Target, a glutaredoxin domain-containing protein from Pseudomonadota: MPIKRQKNQTLKRQLQLIKYTIYSKKNCSYCDRAAALLDNMDMSFEIKKIDEDINLYKEMQEKAPLMKTLPVILKNNELIGGFHDLVTSLDS

Starting binder, a nanobody, numbered sequentially along its chain: QVQLVESGGGLVRTGGSLRLSCAASGSTLGIEVAKWYRQAPGLQREWIATIRLGEEPKYASSVEGRFTGSRENEETVYLYLNNLEPEDTAVYYCEVRFIEGEESYWGQGTQVTVSS

Predicted starting complex, target first:
Amino acid sequence: MPIKRQKNQTLKRQLQLIKYTIYSKKNCSYCDRAAALLDNMDMSFEIKKIDEDINLYKEMQEKAPLMKTLPVILKNNELIGGFHDLVTSLDS
Amino acid sequence: QVQLVESGGGLVRTGGSLRLSCAASGSTLGIEVAKWYRQAPGLQREWIATIRLGEEPKYASSVEGRFTGSRENEETVYLYLNNLEPEDTAVYYCEVRFIEGEESYWGQGTQVTVSS
Repeated sequence: MPIKRQKNQTLKRQLQLIKYTIYSKKNCSYCDRAAALLDNMDMSFEIKKIDEDINLYKEMQEKAPLMKTLPVILKNNELIGGFHDLVTSLDS
Repeated sequence: QVQLVESGGGLVRTGGSLRLSCAASGSTLGIEVAKWYRQAPGLQREWIATIRLGEEPKYASSVEGRFTGSRENEETVYLYLNNLEPEDTAVYYCEVRFIEGEESYWGQGTQVTVSS
């Protein structure tokens, strides 16, 4: 019996209190890949452009002081890492 | 039977603008989410924009600021392409899921060609 992935994704989104945050900047291909991955899974997320707002840059540094690359990704305001960490967290 | 029709592509010069349309035909409760993708020959299909009912549009970083998505009505969404560059040359596709619908529908694609 095939899995009804569309219904499961819709229900998951409707019941979700989980929101991802992607810290991004202009022309960041891995940021776009992270966004596309979350979007394809119907996950709720927001994108914060650190190159457009110094306060967002400072916010990112406070949340992820050891990270030196983009994207920086949070799940419910808890750091999960970069693109590879997002992929691992969703596949595993 | 529901079908999507993409339109609005064409040949434009660098710096030009186009408006792409993704329109549903048939009986639906309206578009819940529309996603725009593009694919140049020999390359992978690339996500560029998502327009969800009740949410602000989301854009890939490569097109943000130049492309704008909007809903015209319950059965039609637009993607406005501004300041086009040769690298924007691709076939553009929309993928739609309808309110209370279980399936995604894809259009056949509309060609955008940007000359230098």

The site spanned two target helices and nearby strands and loops. Binder K35, R52 and R97 faced acidic target D39 and D42, binder W47 lay against target A35 and A36, and binder S61 hydrogen-bonded to target N27, C28 and D32. All structures and effects reported here were computed, not measured.

Following E102V in the first round, predicted binding was reduced. This CDR3 glutamate had no stable contact, yet the valine variant could not be placed reliably on the target. The contacts did not explain the loss.

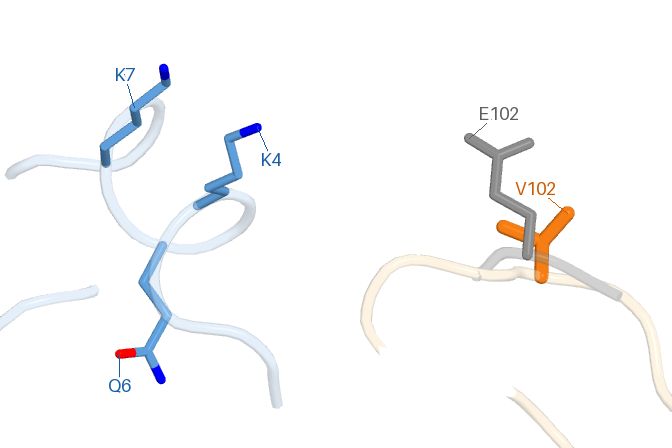
E102V near target K4, Q6 and K7, with the old side chain gray, the new one orange and target residues blue. Here and below, any dashes link polar atoms that lie close in one sampled model; some don't hold up in repeat predictions, and the text doesn't count them.

The sequence containing Y59F+E103F was predicted to bind much more loosely. Y59 in CDR2 had only grazed target I47, and E103 in CDR3 had no lasting partner. Removing a hydroxyl and a charge left no dependable pose, and neither mutation could be singled out.

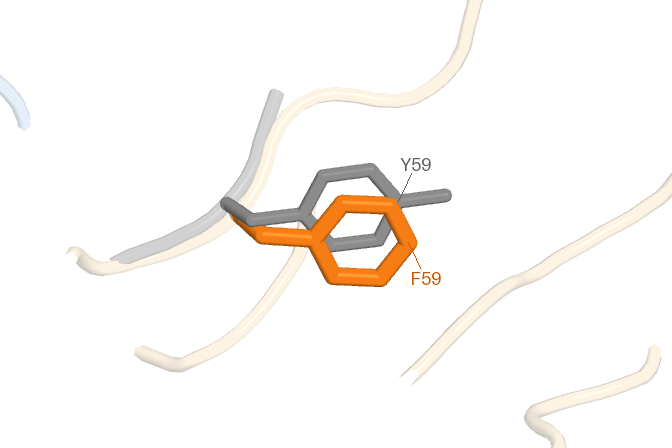
Y59F, with the variant overlaid on the earlier pose.

When G101D+S104G was applied in CDR3, modelled binding stayed about the same. The pose shifted and the new aspartate brushed target K7, while position 104 remained out of contact. The starting sequence stayed the running best.

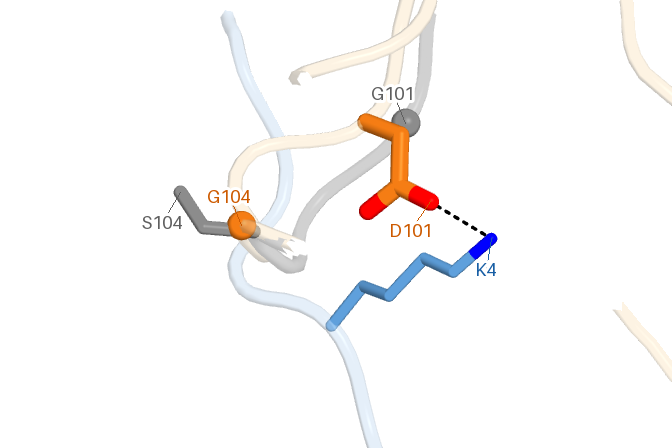
G101D+S104G near target K4, with the old binder overlaid on the new pose.

With G54D+E102S, predicted binding improved, and both mutations were carried forward. Position 54 in CDR2 went from no stable contact to lightly touching target K7, T10 and Q14, while position 102 still had no partner. An aspartate may suit this basic, polar stretch, but neither mutation was tested alone.

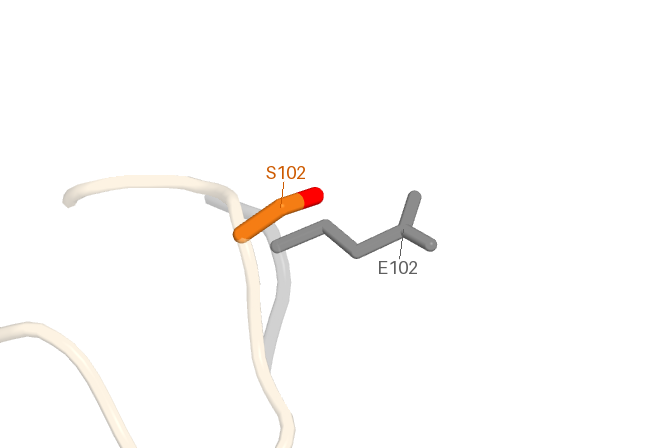
E102S, with the old binder overlaid on the new pose.

Per the model, T28I+L29F probably lowered affinity relative to the new running best. Neither CDR1 position held a contact before or after, so any cost of the bulkier side chains was presumably indirect.

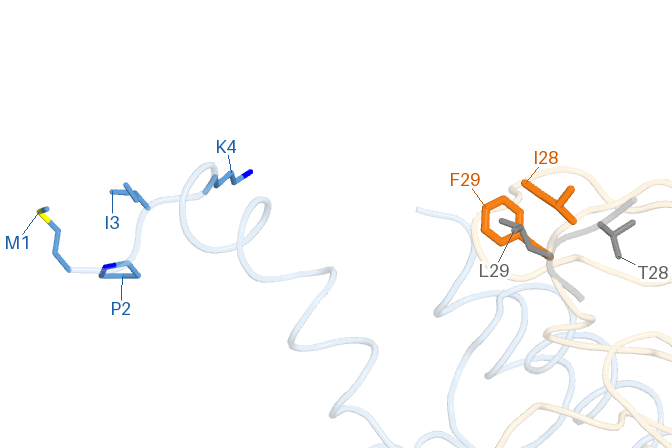
T28I+L29F near target M1, P2, I3 and K4.

Following T50I, computed binding was weaker. The CDR2 threonine had both rested against target D39 and hydrogen-bonded to it, whereas isoleucine kept only the packing. Binder W47 gained contact with target D32, but this apparently did not make up for leaving a carboxylate without its hydroxyl partner.

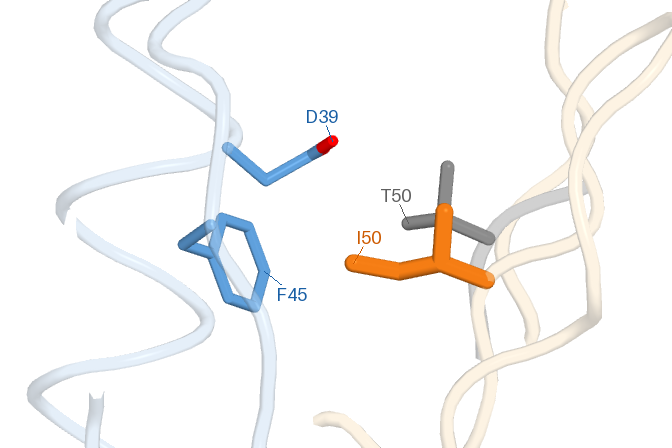
T50I beside target D39 and F45.

The sequence containing I31T+L53F was predicted to bind about as tightly as the running best. L53 in CDR2 had leaned on target Q6 and made a backbone hydrogen bond to target T10, which phenylalanine merely skimmed. Binder K35 also lost a hydrogen bond to target N40, and position 31 in CDR1 stayed out of contact. The lost contacts seemed to matter little, and the pair was not kept.

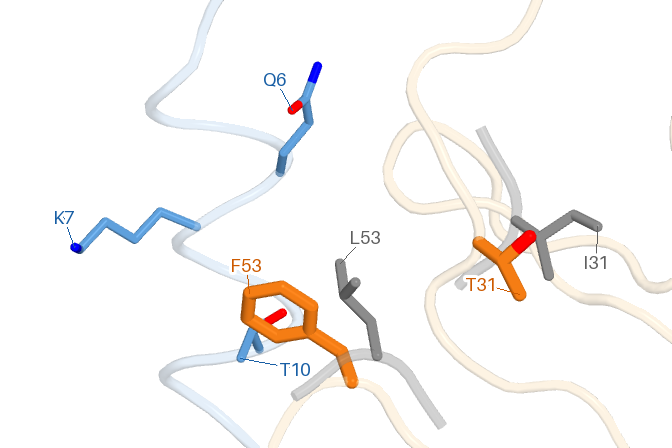
I31T+L53F near target Q6, K7 and T10.

When E55R+Y59L was applied in CDR2, predicted binding weakened sharply. E55 had formed a salt bridge with target R13, while Y59 was marginal to the interface. No reliable pose emerged. Setting one arginine against another was a plausible cause, although Y59 had also changed in an earlier large loss.

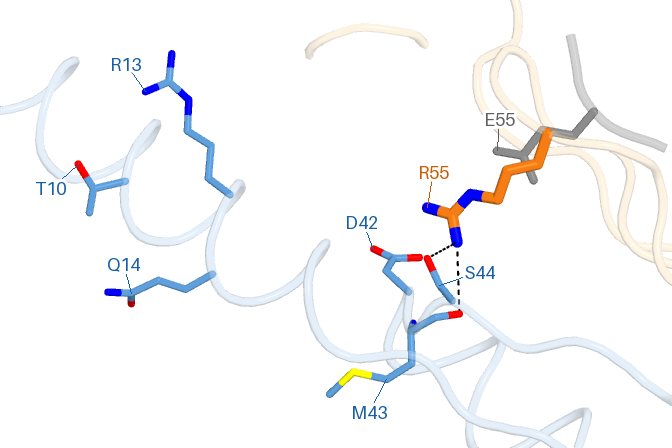
E55R near target T10, R13, Q14 and D42.

With L29A+L53I, modelled binding held roughly steady, and the running best stood. Isoleucine at 53 packed against target T10, replacing leucine's contact with target Q6 and its backbone bond to T10. Position 29 remained without a partner and seemed to tolerate a small side chain.

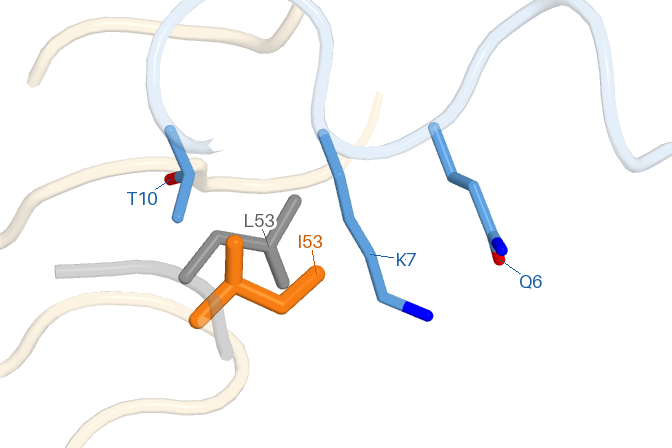
L53I near target Q6, K7 and T10.

Per the model, R52Q+R97V lowered affinity greatly. R52 in CDR2 had made salt bridges with target D39 and D42 and a hydrogen bond to the D39 backbone, while lying against the like-charged target R13. R97 in CDR3 had also paired with D42. The variant had no convincing pose, probably because the acidic patch lost two positive partners at once.

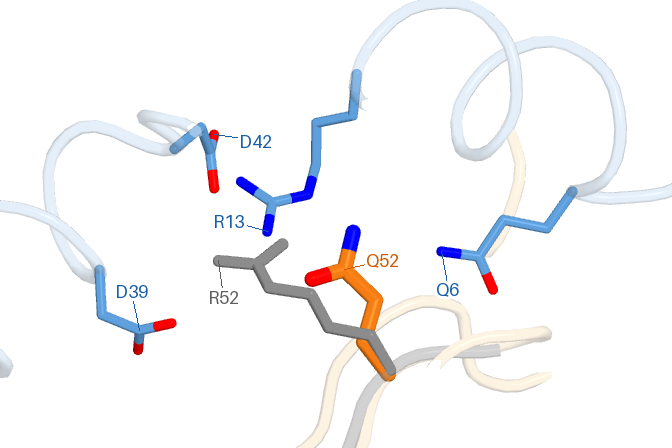
R52Q overlaid on the earlier pose, with target Q6, R13, D39 and D42.

Following K35R, predicted binding was greatly enhanced, and this became the running best. The CDR1 lysine had made a salt bridge with target D39 and a hydrogen bond to target N40. Arginine gave up the N40 bond but bridged to both D39 and D42, packed against D39 and hydrogen-bonded to its backbone. The charge was unchanged, so the gain likely came from the broad guanidinium group, which can serve several acceptors at once.

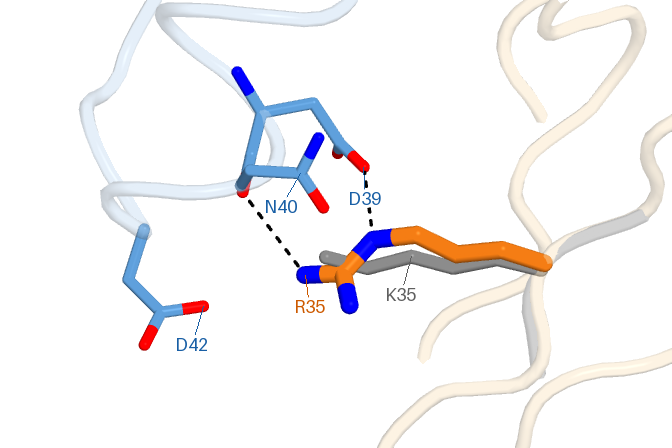
K35R beside target D39, N40 and D42.

The sequence containing R52Y+I99P was predicted to bind far more loosely. Tyrosine could not supply R52's salt bridges to target D39 and D42, and proline may have distorted CDR3, where I99 had just reached target Q6. As with the earlier R52 replacement, no trustworthy pose was found and a second mutation clouded the cause.

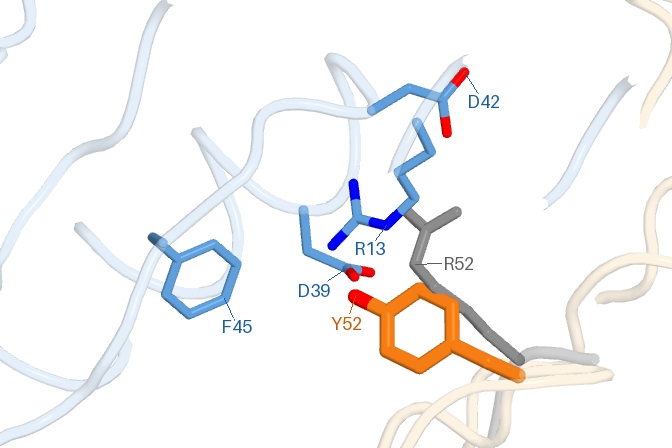
R52Y overlaid on the earlier pose, with target R13, D39, D42 and F45.

When T28I+E100G was applied, computed binding fell steeply. E100 in CDR3 had made a faint contact with target R5 that glycine lacked, and position 28 again touched nothing consistently. So small a contact change hardly explained the drop, though a lost negative charge or a more flexible loop might have contributed.

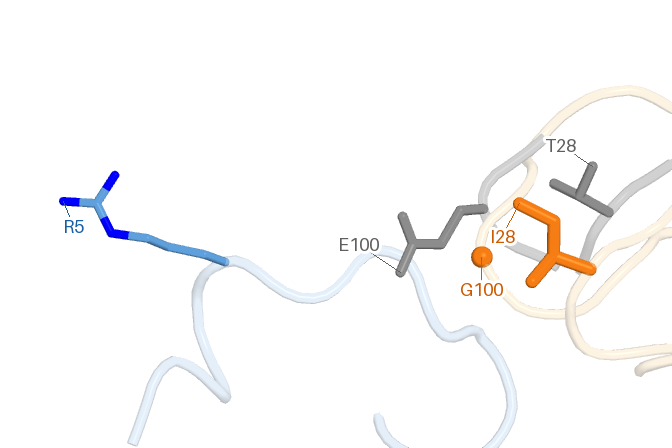
T28I+E100G near target R5.

With L29W, predicted binding weakened greatly. Neither leucine nor tryptophan held a stable target contact. Given the earlier variants with alanine and phenylalanine, a large ring here may have disturbed the shape of CDR1.

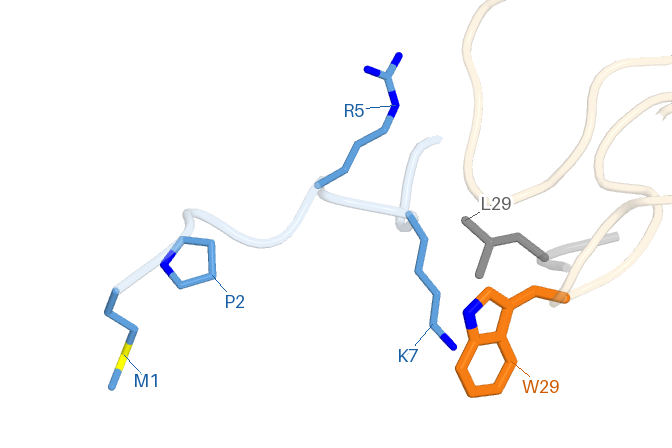
L29W near target M1, P2, R5 and K7.

Per the model, R35E+D54W caused a large loss of affinity. It swapped the arginine bridging target D39 and D42 for a residue of their own charge, and put a bulky ring where D54 had skirted target T10 and Q14. The pose could not be resolved. Repulsion at 35 was the likelier cause, but was not isolated.

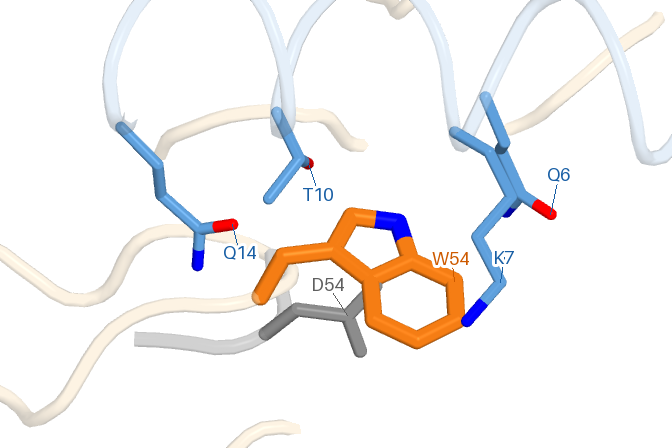
D54W overlaid on the earlier pose, with target Q6, K7, T10 and Q14.

Following L53T, predicted binding was essentially unaltered, and the mutation was not kept. The backbone hydrogen bond to target T10 disappeared and threonine made no stable contact, again suggesting that position 53 contributed little.

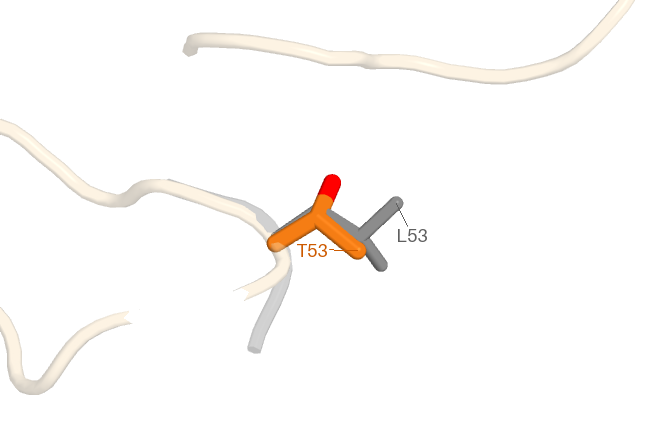
L53T, with the old binder overlaid on the new pose.

The sequence containing L29F+R35K was predicted to bind much more loosely. It undid the arginine that engaged target D39 and D42 and added a ring at the non-contacting position 29, leaving no credible pose. Earlier rounds suggested that both mutations could have contributed.

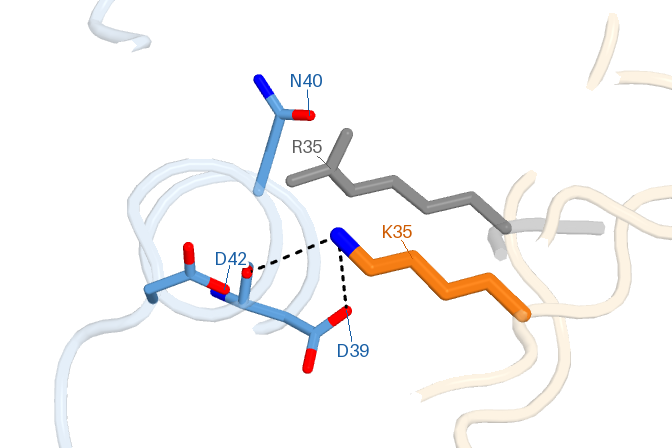
R35K beside target D39, N40 and D42.

The best design overall carried K35R+G54D+E102S. It was predicted to bind far better than the start, with moderate confidence in the modelled interface.

Final binder: QVQLVESGGGLVRTGGSLRLSCAASGSTLGIEVARWYRQAPGLQREWIATIRLDEEPKYASSVEGRFTGSRENEETVYLYLNNLEPEDTAVYYCEVRFIEGSESYWGQGTQVTVSS

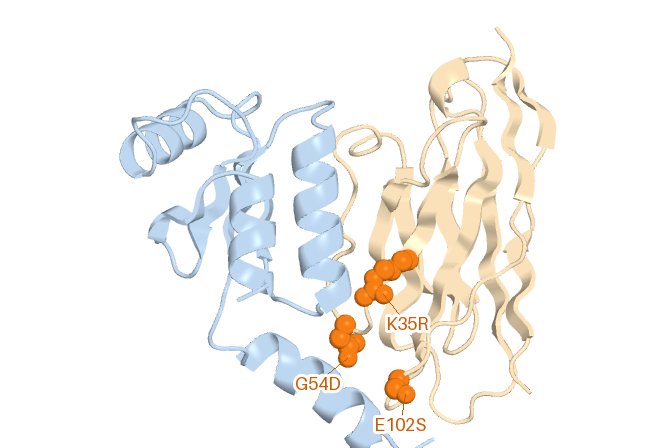
The final complex, with the target pale blue, the binder pale orange and side chains that differ from the start as orange spheres.

The predictions favored a binder that surrounded target D39 and D42 with positive charge and hydrogen-bond donors. The clearest preferences, each from a single mutation, were arginine over lysine at binder position 35 and threonine over isoleucine at 50. Paired mutations also supported keeping binder R52 and R97 on this patch, and binder E55 opposite target R13. Binder D54 and S102 helped as a pair, while position 53 tolerated several side chains.

The rest of the modelled interface went untested. It included binder W47 on target D32, A35 and A36, binder S61 bonded to target N27, C28 and D32, binder K58 on target F45, and binder E64 paired with target K49.

The predictions argued against removing or reversing the charges that met target D39, D42 and R13, and against large aromatics at binder position 29. Binder E102V was also disfavored, as was every pair that included T28I or replaced Y59, so positions with little or no target contact could not be assumed free to change.